Designing a minibinder against a Bacillota polymerase beta nucleotidyltransferase domain-containing protein

Target sequence: MDLEKRRELEELAREYDLQLLILLGSYGTPDFQEEKSDIDLAFLSRKAISGNDKLKLLRDLGSFFQYCQIDLIDLGKASGLMKYEVALKGRLLYERKRSFFENYRLYCFRYYYDTRKFRLLKKEQFKEQLEVMKE

Starting binder sequence: NEPVELSKEESERTLIFVAESLREKLKKGKPLSEKAIEVVRILLAAAKQYPSRRIRRLRREVRRLFERALARN

This is the structural model for those sequences.
Amino acid sequence: MDLEKRRELEELAREYDLQLLILLGSYGTPDFQEEKSDIDLAFLSRKAISGNDKLKLLRDLGSFFQYCQIDLIDLGKASGLMKYEVALKGRLLYERKRSFFENYRLYCFRYYYDTRKFRLLKKEQFKEQLEVMKE
Amino acid sequence: NEPVELSKEESERTLIFVAESLREKLKKGKPLSEKAIEVVRILLAAAKQYPSRRIRRLRREVRRLFERALARN
Repeated sequence: MDLEKRRELEELAREYDLQLLILLGSYGTPDFQEEKSDIDLAFLSRKAISGNDKLKLLRDLGSFFQYCQIDLIDLGKASGLMKYEVALKGRLLYERKRSFFENYRLYCFRYYYDTRKFRLLKKEQFKEQLEVMKE
Repeated sequence: NEPVELSKEESERTLIFVAESLREKLKKGKPLSEKAIEVVRILLAAAKQYPSRRIRRLRREVRRLFERALARN
């Protein structure tokens, strides 16, 4: 990404008060299929972005990438599994402060570990329900 | 949707939690998945930014266990 595009992205990020913008999926790799693939993005913002503002953000990202098929994930609302995948596989496009993504990755790993016991408990409860329903 | 707090103090506590969790997993001696390997590498890189004696000791311990686990894979 050249310097002019970098500055454009930084201006967009400031407009929406973003803390992170993360690229997922195949964009920028040989596996990306023009007109068939989505550009998958994840963002974290300081303030919640509402429906109308999210549509504006999506439109501005489409203009930035010159591509209409954008899939946009709000990390503030994402599941623990989604956060974990972003931390492992995400490619940094923008961070408001140096090392923010590095620290955010650790937060996502902890979030996933902290919620793991609830996921395992739900799985055991479902097994127990199936046992009760059997004859 | 509450914003995530990433103060230096909170990040340091989070780093310690993740590192201790990984240490216990690595002590078990089971083969590491590719995802586990990546989590450890991300943790070890992040730990370099926290110069406390506790974190330096913990990073060295996790690294030693990780190197042993990789040799077994």

All structures and binding outcomes here are computed predictions, not experimental measurements.

1. The thing to know about V39I is that it leaves the predicted interaction with the target about the same. On the binder's second helix, valine and isoleucine both rest against target Y84 and F109, so the extra methyl group finds no new partner, although the binder shifts its pose. The starting design stays.

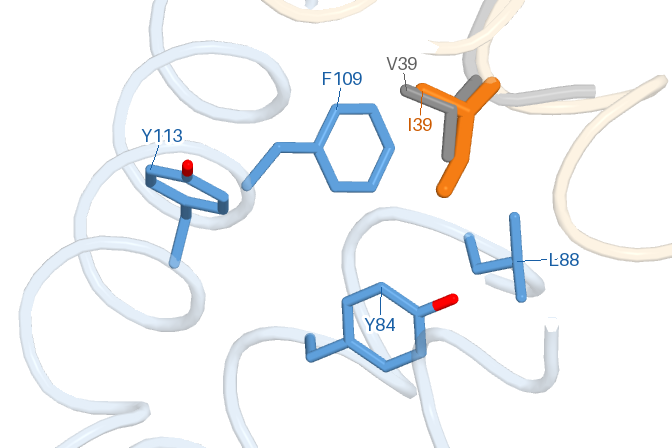
V39I, with the old side chain in gray, the new one in orange, and target Y84, L88, F109 and Y113 in blue. These views use one predicted model apiece and draw its polar contacts as dashes; the text follows the consensus of the predictions, so the two can differ.

2. As a result of K28R, predicted affinity holds. Neither lysine nor arginine makes lasting contact with the target from this spot on the first helix, and the charge is unchanged. The binder keeps K28.

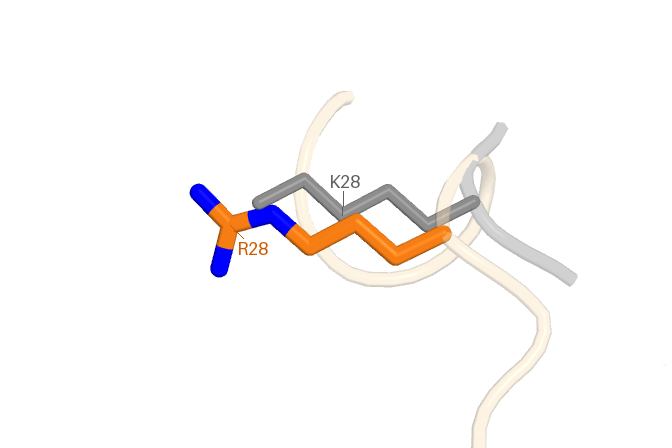
K28R, with no target residue near enough to draw.

3. Introducing L15A into the binder greatly raises its predicted affinity. Leucine on the first helix packs against target L106, which alanine only grazes. Meanwhile binder L43 reaches that same residue, and binder T14 gains a hydrogen bond to target R110. Removing bulk probably lets both helices settle better. This mutant becomes the best design so far.

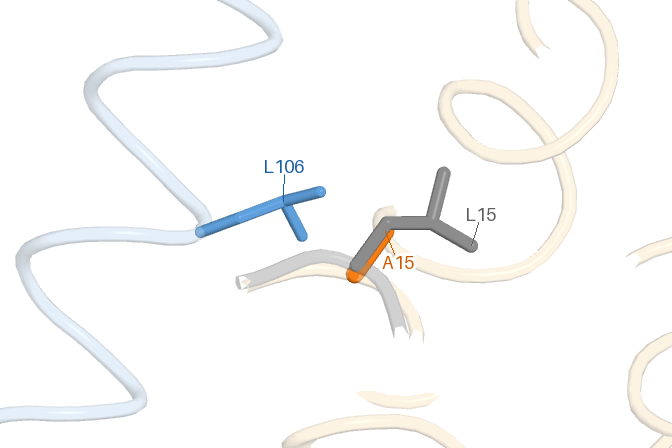
L15A beside target L106.

4. Computed for P3E with Y50L: weaker binding. Both are loop positions. Proline has no stable contact, and glutamate only brushes target R46. Leucine cannot make tyrosine's hydrogen bond to target N103, and binder Q49 also loses its bonds to target E102 and N103. Losing this polar network is a plausible cause, though neither substitution is tested alone. Both are dropped.

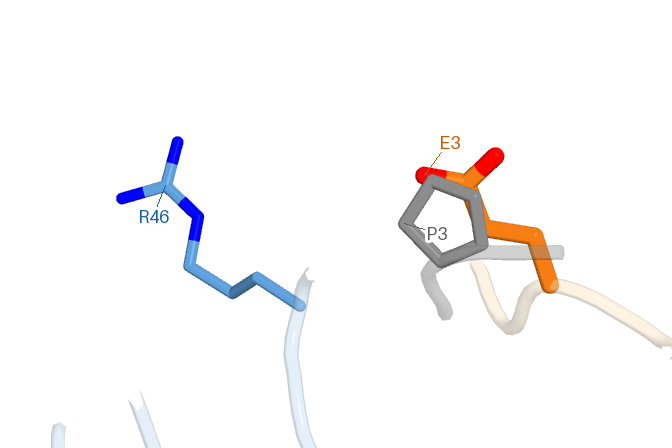
P3E beside target R46.

5. The thing to know about L6M is that modelled binding hardly changes. In the binder's opening loop, leucine lies against target F100, N103 and Y104, while methionine lies against N103 and Y107. Another hydrophobic side chain apparently serves this largely aromatic patch about as well. The binder retains L6.

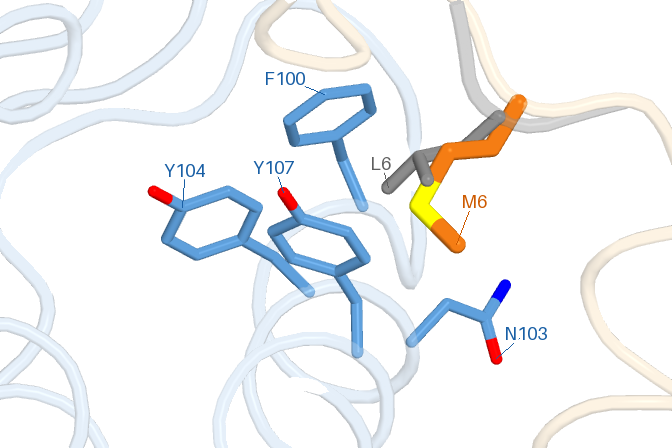
L6M with target F100, N103, Y104 and Y107.

6. As a result of L6K, predicted affinity decreases. Lysine trades leucine's partners for target Y107 alone, and binder S11 loses touch with target N103. Since the similarly flexible methionine is tolerated, the likely problem is placing a charge against a mostly nonpolar surface. The substitution is discarded.

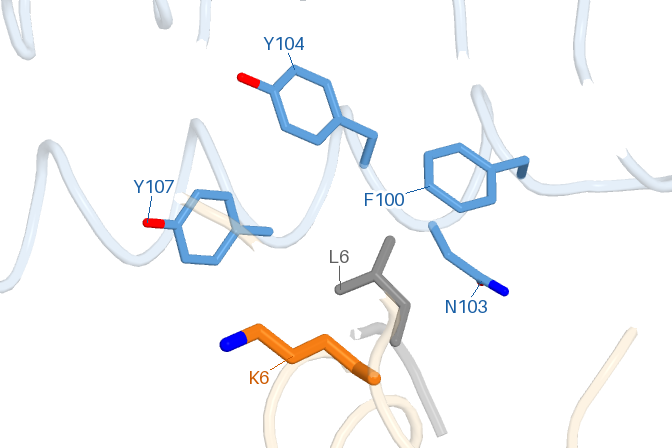
L6K with target F100, N103, Y104 and Y107.

7. Introducing V4E and Q49H sharply lowers predicted affinity. In the opening loop, valine contacts target Y104 and its backbone hydrogen-bonds to target Q19, whereas glutamate merely skims Q19 and F100. On the second helix, histidine keeps glutamine's hydrogen bond to target E102 but loses the one to N103. Either change could be responsible, and neither is kept.

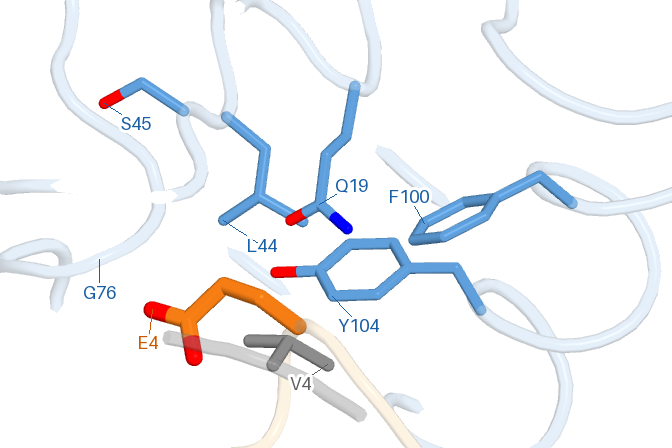
V4E with target Q19, L44, S45, G76, F100 and Y104.

8. Computed for L6Q with S11D: much weaker binding. The mutant has no reliable placement on the target, so its contacts cannot be read. Beforehand, binder L6 covers target F100, N103 and Y104, and S11 on the binder's first helix also meets target N103. Added polarity and charge may suit this patch poorly. Both substitutions are dropped.

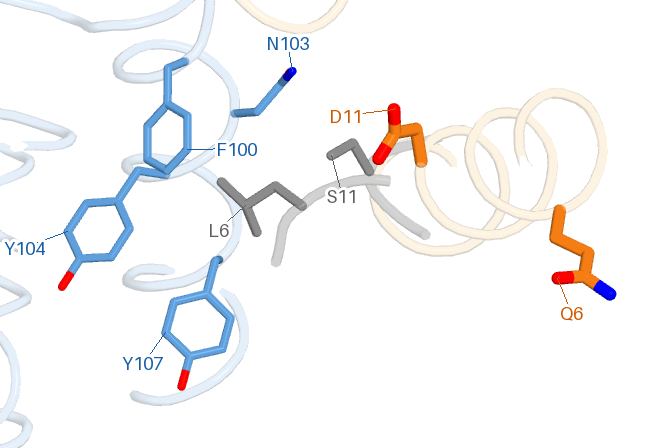
L6Q and S11D, laid onto the earlier design's pose, with target F100, N103, Y104 and Y107.

9. The thing to know about T14S with S21M is that the pair strengthens the predicted interaction. Both lie on the first helix. Serine stays against target L106 and R110 but lacks threonine's hydrogen bond to R110. At position 21, methionine offers target Y113 more nonpolar surface than serine does, which may help. Binder L6 also gains target Y107, and binder F17 gains target D114. Neither substitution can take sole credit, and both join L15A in the best design so far.

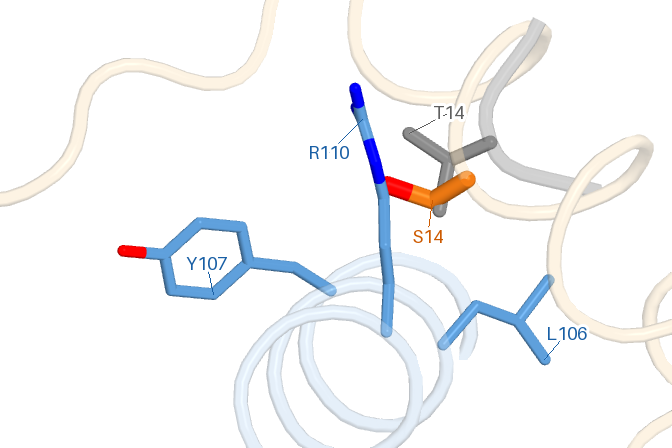
T14S with target L106, Y107 and R110.

10. As a result of V39Y, predicted affinity falls steeply. Valine fits against target Y84 and F109, whereas tyrosine leaves Y84 and lies on L88, F109 and Y113. Binder V18 and L43 lose target R110 and L106, respectively, suggesting that the large ring props the helices away. Valine stays.

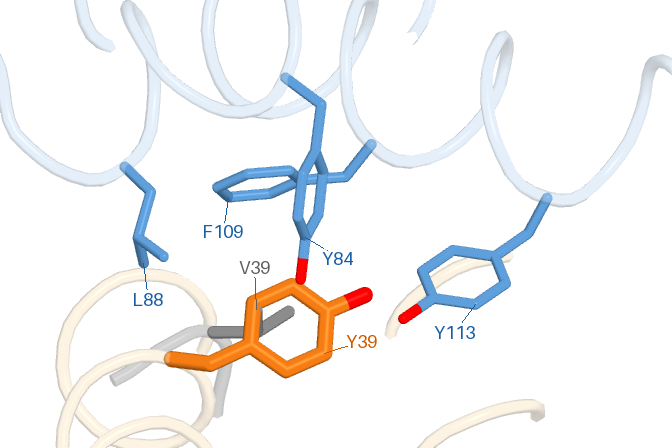
V39Y with target Y84, L88, F109 and Y113.

11. Introducing E2K leaves the binder's predicted affinity about where it is. Neither side chain holds on to the target from this end of the opening loop, which probably explains why reversing the charge matters so little. The substitution is not carried forward.

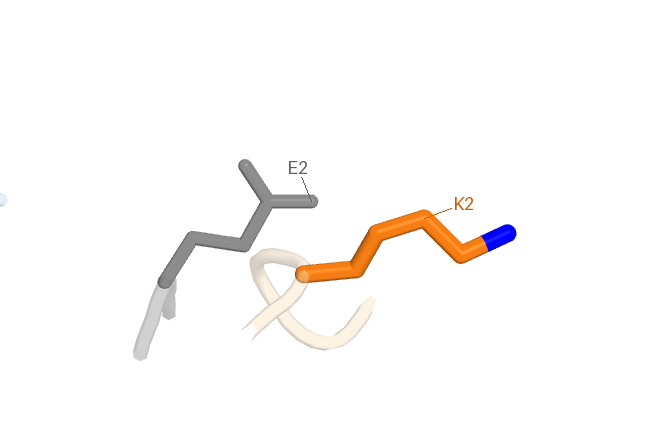
E2K, with the old binder laid onto the new pose and no target residue near enough to draw.

12. Computed for P3N: essentially unaltered binding. Proline now rests on target loop residues S45 and R46, while asparagine only grazes R46. Binder E2 gains hydrogen bonds to target Y107 and the backbone of target G76, perhaps offsetting the lost packing. Proline is retained.

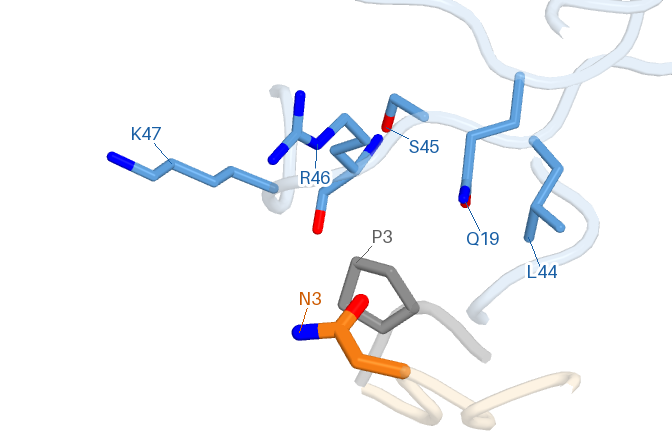
P3N with target Q19, L44, S45, R46 and K47.

13. The thing to know about E38M is that it makes little difference to the predicted interaction. On the second helix, glutamate and methionine both lean on target L88. The nonpolar stem of glutamate may already supply what that leucine needs. The binder keeps E38.

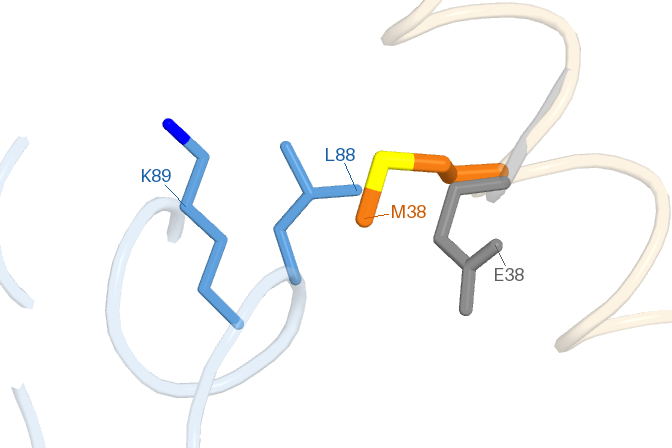
E38M with target L88 and K89.

14. As a result of S14T and A15M, predicted affinity decreases greatly. Threonine touches target L106 and R110 as serine does, methionine presses on L106 where alanine hardly reaches, and binder E10 loses its salt bridge to target R110. Given the earlier gain from L15A, renewed bulk at position 15 is the likelier cause, though this mutant does not isolate it. Neither change is kept.

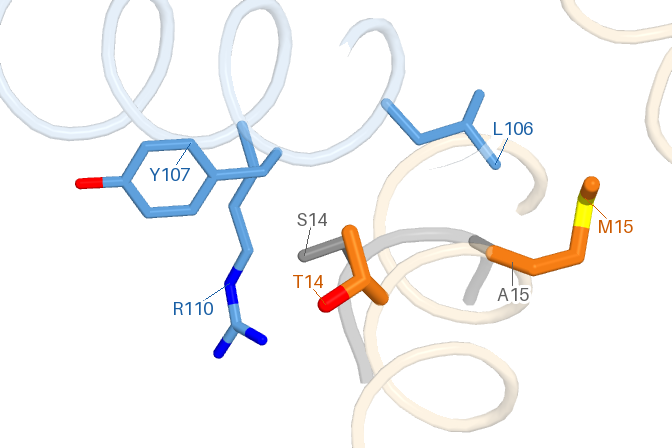
S14T and A15M with target L106, Y107 and R110.

15. Introducing E2L roughly preserves predicted affinity. Like glutamate and lysine, leucine finds no lasting partner from this loop position, so its hydrophobic surface seems to go unused. Glutamate stays.

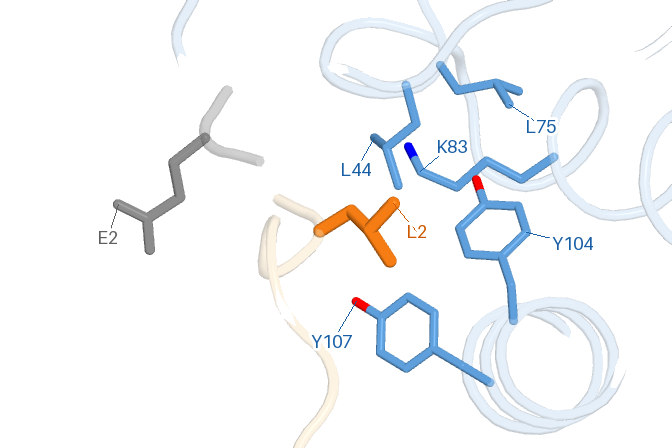
E2L, with the old binder laid onto the new pose, and target L44, L75, K83, Y104 and Y107.

16. Computed for F17M with I42Y: far weaker binding, with no trustworthy pose. Beforehand, F17 on the binder's first helix spans target R110, Y113 and D114, and I42 on its second sits among target L88, R105 and F109. Losing a flat ring at one site or crowding the other could each do harm, but there are no new contacts to judge by. Both are dropped.

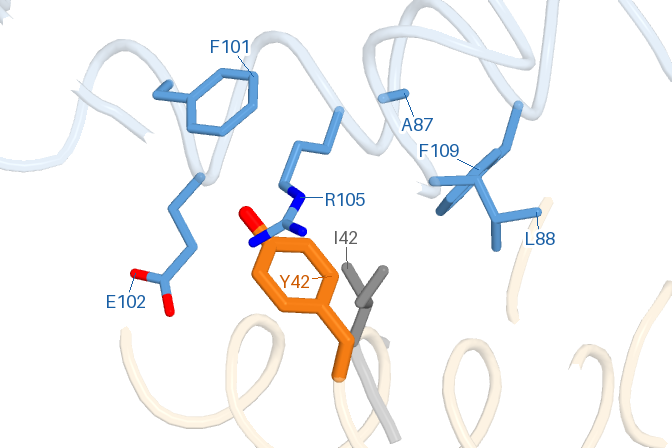
I42Y, laid onto the earlier design's pose, with target A87, L88, F101, E102, R105 and F109.

17. The thing to know about V39N is that it greatly weakens the predicted interaction. Asparagine gives up valine's packing on target Y84 and F109 and only brushes L88 and M133. The binder shifts, and its K35 loses a salt bridge to target E85. Asparagine is near valine in size, so polarity is the probable mismatch. Valine is retained.

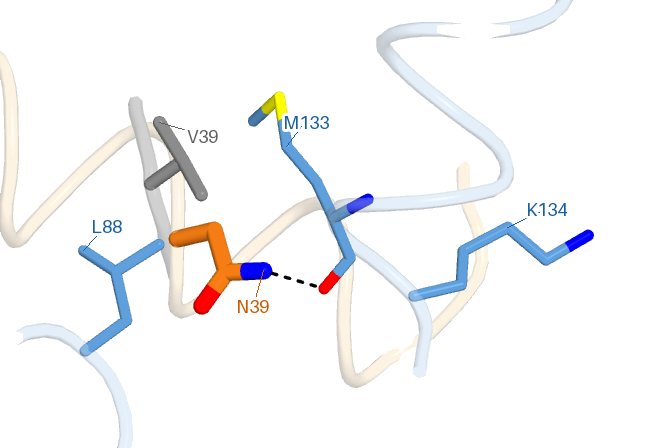
V39N, with the old binder laid onto the new pose, and target L88, M133 and K134.

18. As a result of V18W, predicted affinity drops sharply. Tryptophan on the first helix keeps valine's contacts with target F109 and R110 and adds Y113. However, binder E10 loses its salt bridge to target R110, and binder P3 leaves target R46. The bulky ring seems to gain local contact at the expense of the wider fit. It is discarded.

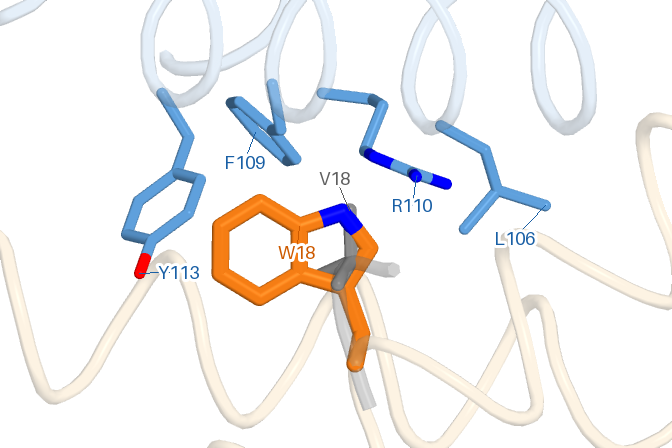
V18W with target L106, F109, R110 and Y113.

19. Introducing L6H and S14E greatly lowers predicted affinity. Leucine covers target F100, N103, Y104 and Y107, while histidine scarcely reaches Y107. The new glutamate forms a salt bridge to target R110, but binder E10 loses its own. The mutant thus appears to swap one bridge for another while giving up loop packing, though the effects cannot be separated. Neither substitution is kept.

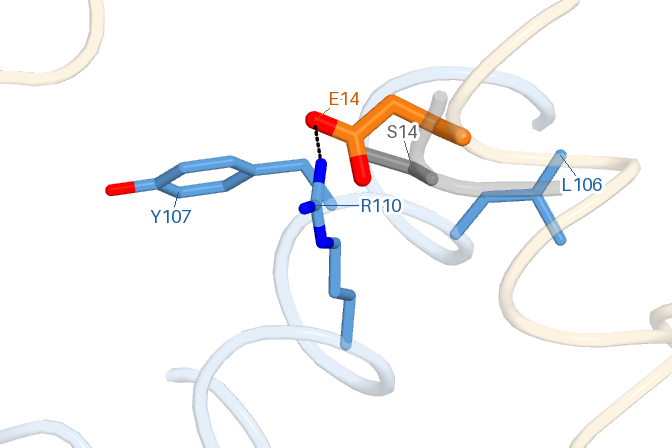
S14E with target L106, Y107 and R110.

The best design overall is mutant 9, which carries T14S, L15A and S21M. It is predicted to bind far better than the starting design, with a confidently modelled interface.

Final binder sequence: NEPVELSKEESERSAIFVAEMLREKLKKGKPLSEKAIEVVRILLAAAKQYPSRRIRRLRREVRRLFERALARN

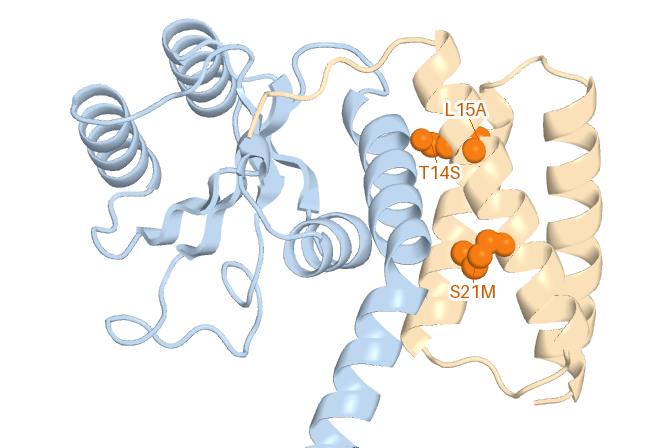
The whole final complex, with the target in pale blue, the binder in pale orange, and the T14S, L15A and S21M side chains as orange spheres.

The predictions favor a binder whose helices fit closely around target L106, F109, R110 and Y113. On the first helix, that means a small alanine at 15, a compact valine at 18, and serine at 14 paired with methionine at 21. On the second, position 39 prefers valine or isoleucine against target Y84 and F109. Binder F17 and I42 supply further hydrophobic packing, though they are only tested together.

Around this core, the predictions favor leucine or methionine at binder position 6, against the target's aromatic patch. They also favor keeping the polar contacts: binder Q49 and Y50 hydrogen-bonding around target E102 and N103, binder E10 pairing with target R110, and binder K35 with target E85. Support for these is indirect, since they are only lost alongside other changes. Binder positions 2, 3, 28 and 38 tolerate the single substitutions tried, without gain.

The things to avoid in the binder are bulk at 15, large rings at 18 or 39, a polar side chain at 39, and charged or probably even polar ones at 6. Against this target, a bigger side chain can add contact and still lower predicted affinity.